Today's problem is a patch of protein that is greasy and strongly charged at once. The target is an HTH hxlR-type domain-containing protein from Herbaspirillum, and the site we care about has a hydrophobic floor of F48, L51, I108 and A109. Around it sit the arginines R45, R53, R59, R105 and R112, with the acids D46 and D62 and the small polar residues S49 and S60 mixed in. A binder has to bury grease in the middle and, within a few ångströms, satisfy charge at the edges.

Everything I say about structure or binding is computed from modelled complexes of the two proteins, not measured. Whether any of these designs binds in a test tube is unknown.

The target sequence: MPADAPARRRAPTGARTPHQASLQECPVARTLQLIGEWWTVLIVRDAFSGLTRFDQFRRSLDISPAILTKRLQALVDAGIMVRRRYNEHPPRDEYLLTESGRALRPVIAALRDWGEQHFGREQLEAEEQEHAQACVARR

The binder is a minibinder of 76 residues, a small helical protein. The starting design: PPGSLTPAERAQFQRINEAFLDSMGDPDATAEMAERAAQFEALLRSELRRGKLSPEERFELQMNLENMRRMLRRRQ

The predicted pose of the binder on its target:
Amino acid sequence: MPADAPARRRAPTGARTPHQASLQECPVARTLQLIGEWWTVLIVRDAFSGLTRFDQFRRSLDISPAILTKRLQALVDAGIMVRRRYNEHPPRDEYLLTESGRALRPVIAALRDWGEQHFGREQLEAEEQEHAQACVARR
Amino acid sequence: PPGSLTPAERAQFQRINEAFLDSMGDPDATAEMAERAAQFEALLRSELRRGKLSPEERFELQMNLENMRRMLRRRQ
């Protein structure tokens, strides 16, 4: 049955987005080379929520330690985060957004706002029902 | 210019979040996680009613609460 073959071929073998313009002209495509991987955007989201430690990210995302290690290192290499020792006994590191990383706030906000509007229609309709009922009750 | 959050209010959000994150690391502390999320939500609802959070404060606090809810749902 041919339906399951595409899923197996989906294994990432140089799984960068199409990018003929990304290295030359397109800032959006260049940005995706840094943050266009699923886990990377979610790590940045969690950093805006105050997570800084490896175990916090791992538990929040339910991500394998091997993948998390790679993604945090890539964010550090790109200058989006910095790794800093904050405690010597026991030795503890934290991953903090740099100024460049904090400049991604509007990007994360836009993703959140779009997703909330796109997926939140049912909740809005329920709230409108409650408001209508409250207005009737005040009569 | 005065911000909408005082330093004490900002510290209160931070302490609740830190307590939530600590309880997240303990598989037996789901009730504490839920309590901390409810505390955070109540404080945020109060500040949203005032209508004076900066865009940065609103974004960060709303994301924080959404993450708390997501993490709590995984426990329950």

It meets the target with helix 1 and helix 3. On helix 3, F59 packs against the target's F48, R105, I108 and A109, while R70, N67 and R74 handle polar contacts further along. On helix 1, L21 packs on the target's L51, and N17 hydrogen-bonds to the backbone of S49. We change this protein step by step, always comparing with the best design so far, which for now is the start.

The first variant carries R70A, on helix 3. Grafting this replacement onto the best design so far is predicted to loosen its grip on the target. In the model, R70 forms a salt bridge with the target's D46 and hydrogen bonds to S60, although it also sits near the like-charged R45. A70 has no steady contact with the target at all. Packing by the binder's M24, M63 and N67 thins out too. The likely reason is simple: alanine has neither the charge nor the reach to replace arginine here. The starting design stays in place.

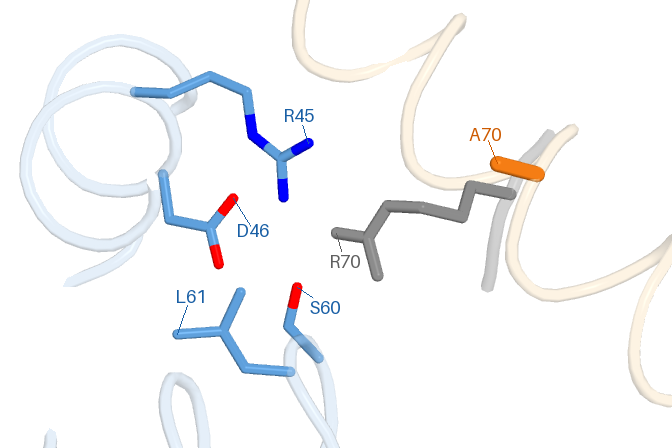
Close-up of R70A, with the old side chain in gray, the new one in orange and the target's R45, D46, S60 and L61 in blue. Each close-up shows one of several predicted models, with close polar atoms joined by dashes; the text follows the consensus of the predictions, so the two can differ.

Next comes F59H, in the middle of helix 3. As for F59H on this binder, it is predicted to bind the target much more loosely. F59 lies against the target's F48, R105, I108 and A109. With histidine, the model no longer settles on a trustworthy placement, so there are no new contacts to read. Histidine is aromatic too, but smaller and more polar, and that probably suits a greasy pocket poorly. The best design so far doesn't change.

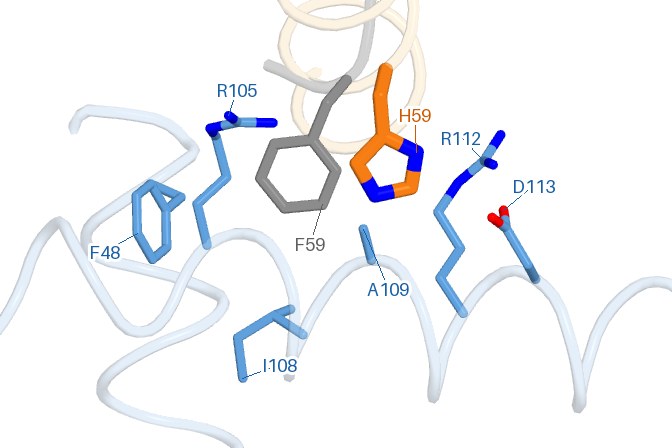
Close-up of F59H laid onto the earlier design's pose, with the target's F48, R105, I108, A109, R112 and D113.

At the same position we now put an acid, F59D. Note that F59D is expected to weaken the complex with the target. D59 keeps packing only on A109. It does gain a salt bridge with the target's R112, but it also comes close to D113, which carries the same charge. Elsewhere, the binder's R74 picks up a salt bridge with the target's D62, and E56 loses its packing on R105. The new charge pairs evidently don't make up the difference, perhaps because so much hydrophobic contact is gone. We keep F59.

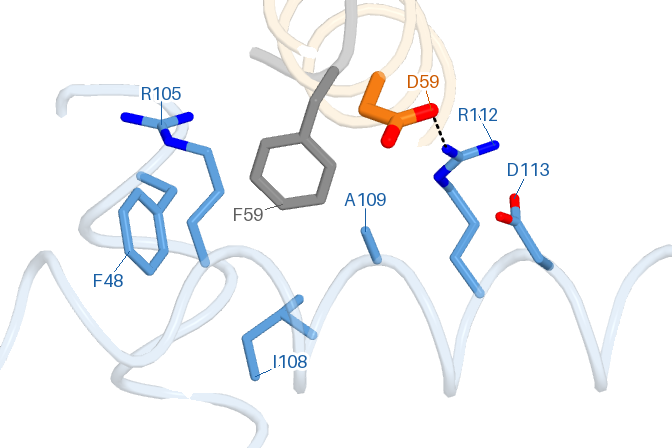
Close-up of F59D beside the target's F48, R105, I108, A109, R112 and D113.

Still at position 59, the next variant is F59Q, polar but uncharged. Benchmarked against the best design so far, it ranks far lower for predicted binding. Once more the phenylalanine's contacts with F48, R105, I108 and A109 are the ones at stake, and once more the model can't place the changed binder with confidence. Glutamine has length but no greasy ring, which is a plausible reason for the drop. The starting design carries on.

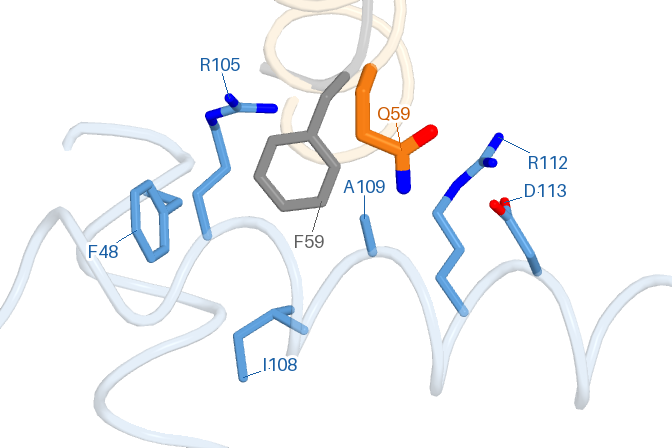
Close-up of F59Q laid onto the earlier design's pose, with the target's F48, R105, I108, A109, R112 and D113.

Now two replacements together: D22Q on helix 1 and N67Q on helix 3. Bottom line on the pair: predicted binding is about unaffected. D22 only grazes the target's R53, and Q22 makes no lasting contact. N67 hydrogen-bonds to R45, D46 and S49, whereas Q67 packs on S49 and L51 and hydrogen-bonds to S60. Meanwhile N17 loses its hydrogen bond to S49, and R70 loses those to S60. Gains and losses may roughly cancel, but we can't divide the result between the two replacements. Neither is kept.

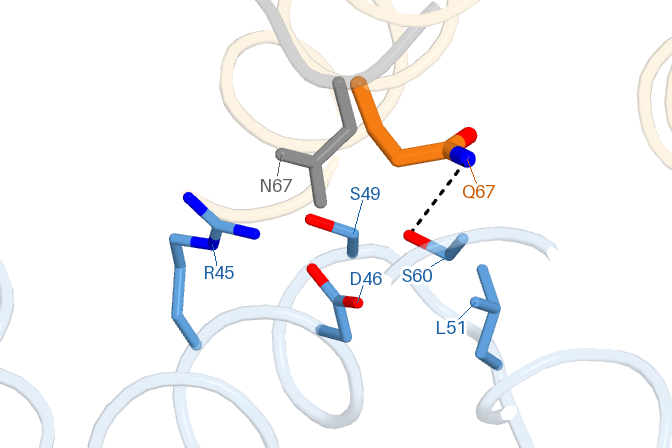
Close-up of N67Q, with the target's R45, D46, S49, L51 and S60.

One turn up helix 3 from there, roughly, sits N64, and the variant is N64Q. The effect of N64Q on target engagement is a predicted improvement over the best design so far. The contacts don't explain it. Asparagine packs on the target's S49, and so does glutamine. The binder even loses some contacts elsewhere: M24 with Q56, M63 with R112, and a hydrogen bond from N67 to S49. Glutamine is longer, but I wouldn't build a story on that. N64Q is carried forward.

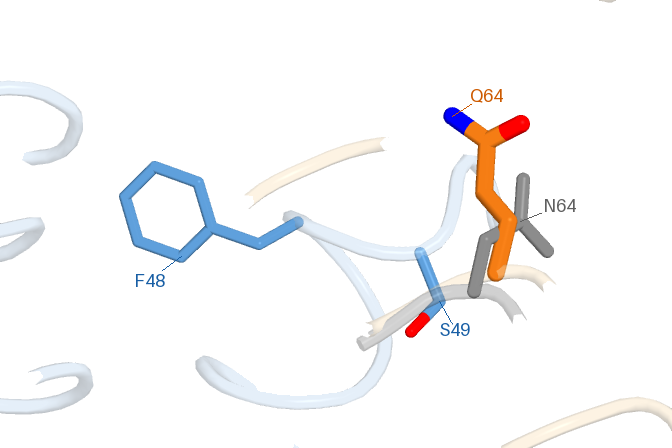
Close-up of N64Q, with the target's F48 and S49.

The next variant changes that position again, Q64H, together with E60K, also on helix 3. Grafting the two onto the best design so far is predicted to loosen its grip on the target severely. Beforehand, E60 forms a salt bridge with the target's R105 and Q64 packs on S49. Afterwards, the model offers no reliable placement for either new side chain. Lysine would bring positive charge towards an arginine, a likely problem, but the pair was tested together, so histidine may share the blame. Both go back.

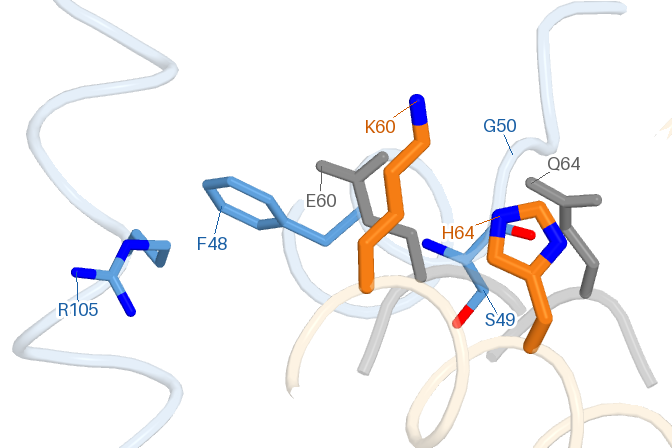
Close-up of Q64H and E60K, with the target's F48, S49, G50 and R105.

Over on helix 1, we try E18D. As for E18D on this binder, it is predicted to bind the target about as well as the best design so far. Neither the glutamate nor the aspartate has a steady contact with the target, and both carry the same negative charge, so a small effect makes sense. The one change is nearby, where the binder's L21 loses its packing on Q56. The best design so far keeps E18.

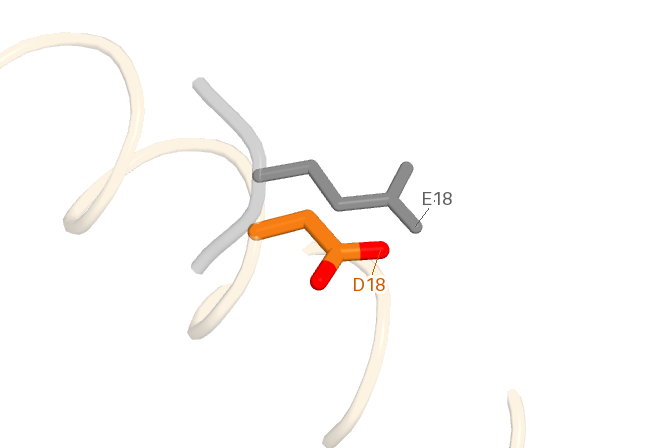
Close-up of E18D, where no target residue is near enough to be drawn.

Two replacements again: P7A on helix 1 and E66M on helix 3. Note that this pair is expected to leave the complex with the target about unchanged. Position 7 has no steady contact before or after. E66 packs on the target's R112 but lies near E116, a like charge. M66 keeps the packing and removes that clash of charges, and R70 gains hydrogen bonds to S60. On paper that looks attractive, yet the prediction barely moves, and the contacts don't say why. Neither replacement is kept.

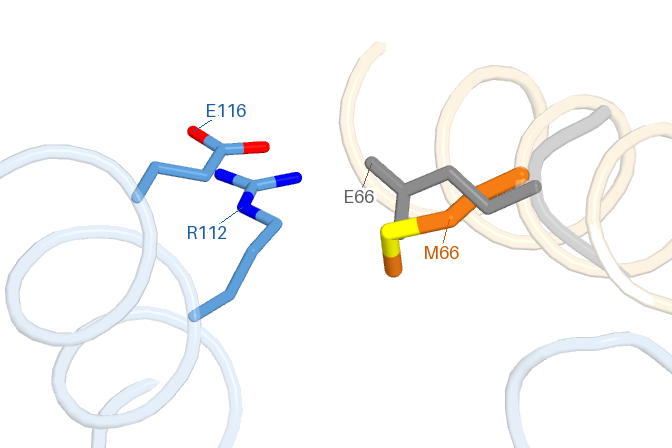
Close-up of E66M, with the target's R112 and E116.

Near the end of helix 3 we make R74K. Benchmarked against the best design so far, this variant ranks about equally for predicted binding. R74 hydrogen-bonds to the backbone of the target's R59 and S60. K74 keeps the one to R59 and adds a salt bridge with D62. Both side chains are long and positively charged, which probably explains why they are interchangeable here. The arginine stays.

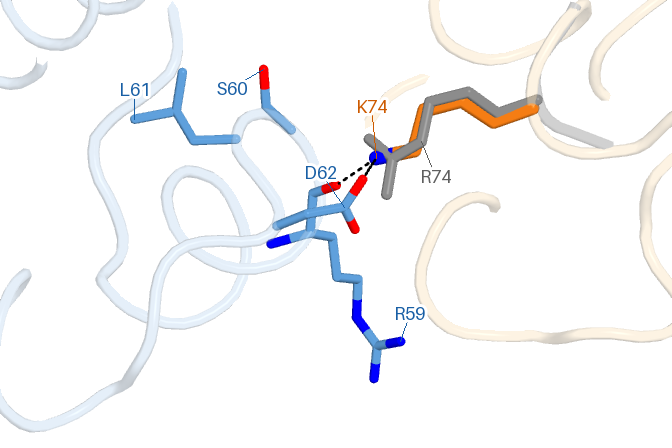
Close-up of R74K, with the target's R59, S60, L61 and D62.

The next variant combines F40H on helix 2 with Q62E on helix 3. Bottom line on the two: improved predicted binding. Position 40 has no steady contact with the target in either form. Q62 only brushes the target's R112, while E62 forms a salt bridge with it. Opposite charges meeting is the natural candidate for the gain, though F40H came along and its share is unknown. Both replacements are carried forward.

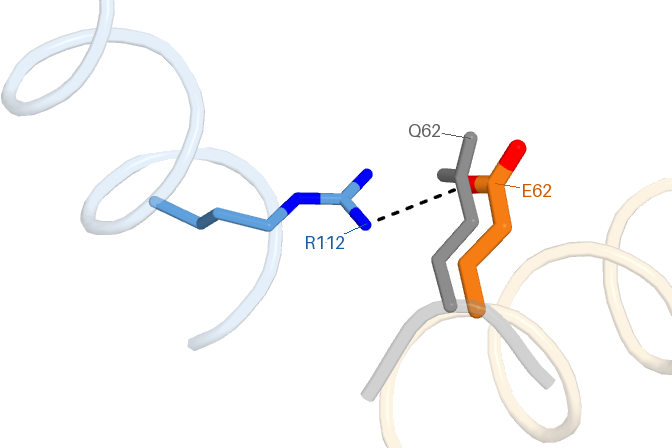
Close-up of Q62E, with the target's R112.

S54T sits in the loop before helix 3. The effect of S54T on target engagement is predicted to be about nil, comparable to the best design so far. Serine and threonine are both small and polar, and neither has a steady contact with the target at this spot. The serine stays.

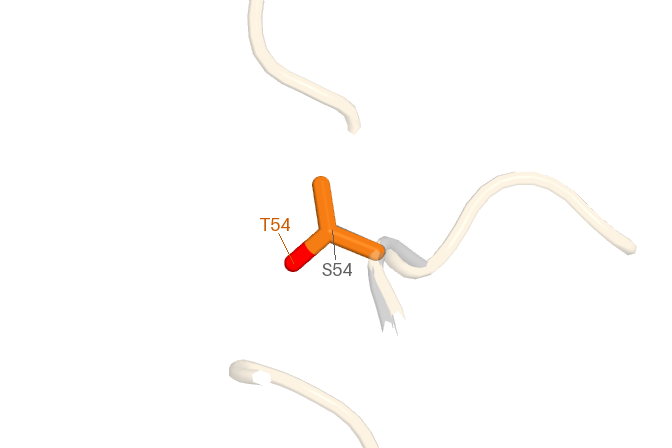
Close-up of S54T, with the old binder laid onto the new pose and no target residue near enough to be drawn.

Back on helix 3, E62L and R70E go in together. Grafting them onto the best design so far is predicted to loosen its grip on the target. E62 gives up its salt bridge with the target's R112, and L62 finds no steady contact. R70 gives up its salt bridge with D46 and its hydrogen bonds to S60, and E70 merely skims R45 and S60. N67 gains a hydrogen bond to S60, but F59 loses its packing on R112. Two charge pairs vanish at once, which probably hurts, though we can't say which matters more. Neither replacement is kept.

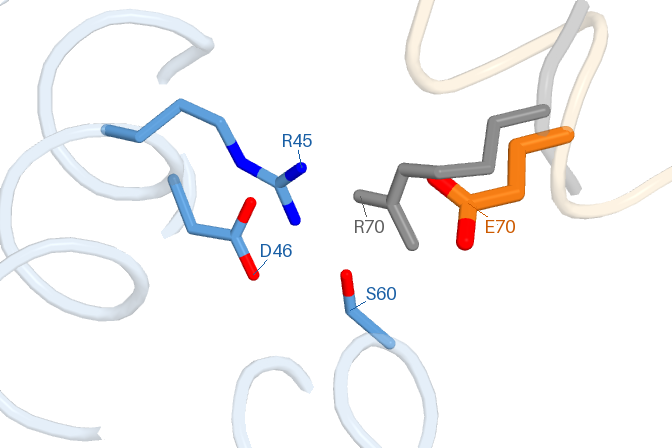
Close-up of R70E, with the target's R45, D46 and S60.

Position 67 returns with N67H. As for N67H on this binder, it is predicted to bind the target more tightly. In the current model, N67 has only glancing contact with the target's D46, S49, L51 and S60. H67 packs on S49 and L51 and hydrogen-bonds to S60. A ring that can both pack and hydrogen-bond plausibly suits this mixed surface. N67H is carried forward.

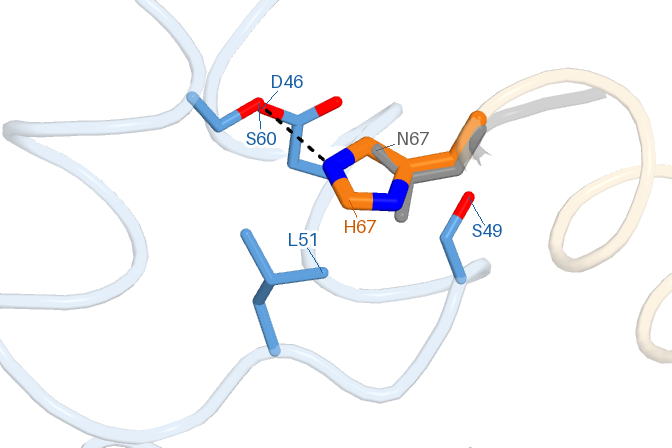
Close-up of N67H, with the target's D46, S49, L51 and S60.

On helix 1 we turn to L21E. Note that L21E is expected to weaken the complex with the target greatly. L21 packs on the target's L51 and Q56. E21 keeps only Q56, and the hydrogen bonds from N17 to the S49 backbone and from H67 to S60 disappear as well. A charged side chain is probably a poor partner for L51. The leucine stays.

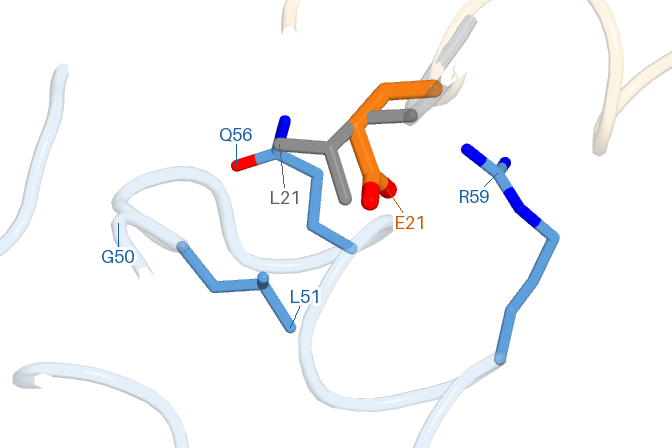
Close-up of L21E, with the target's G50, L51, Q56 and R59.

Then D22E on helix 1 with E60D on helix 3. Benchmarked against the best design so far, this variant ranks about equally for predicted binding. Position 22 grazes the target's R53 either way, and position 60 keeps its salt bridge with R105 either way. Since both replacements preserve the negative charge, the flat result is no surprise. Neither is kept.

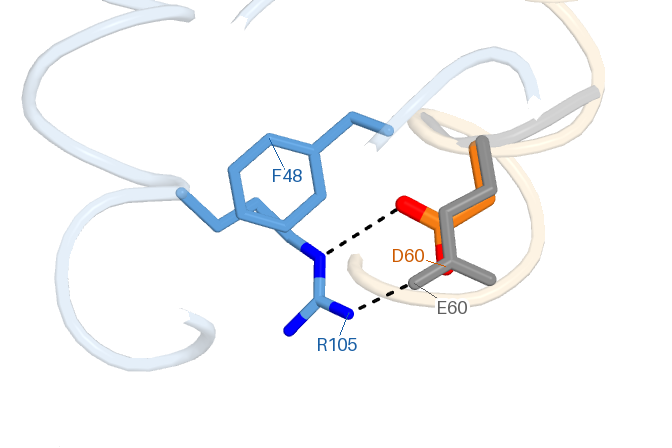
Close-up of E60D, with the target's F48 and R105.

That leaves the variant with N67H as the best overall. It differs from the start by N64Q, F40H, Q62E and N67H, and it is predicted to bind far better than the start, with an interface the model places confidently. Its sequence: PPGSLTPAERAQFQRINEAFLDSMGDPDATAEMAERAAQHEALLRSELRRGKLSPEERFELEMQLEHMRRMLRRRQ

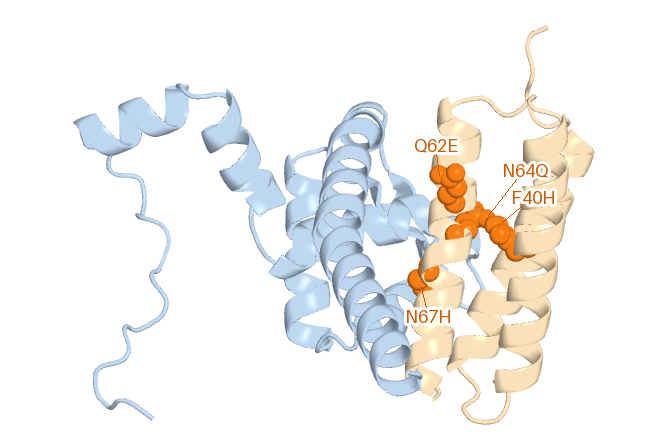
The whole final complex, target in pale blue and binder in pale orange, with the side chains that differ from the start as orange spheres.

So what does this target want from a binder? First, grease in the middle. The predictions favor phenylalanine at position 59, against the target's F48, I108 and A109; histidine, glutamine and aspartate all fare worse there. They favor leucine at 21, facing L51, over glutamate.

Second, charge of the right sign at the rim. A positive, long side chain at 70 suits D46: alanine alone fares worse, and glutamate fares worse in company with E62L. At 74, arginine and lysine do equally well. Negative charge at 60 faces R105, where glutamate and aspartate look equivalent, though the aspartate was tested with D22E. At 62, glutamate facing R112 looks favorable, but each test there came with a second replacement.

Third, side chains that suit the serines. Histidine at 67 is favored over asparagine, and glutamine at 64 is favored over asparagine for reasons the contacts don't reveal.

What to avoid is polar or charged replacements at 59 and 21, and losing the positive charge at 70. Be wary, too, of lysine at 60 and histidine at 64, which failed as a pair and were never separated. And don't expect much from positions that hardly touch the target, such as 18 and 54: the changes tried there leave the prediction about where it was.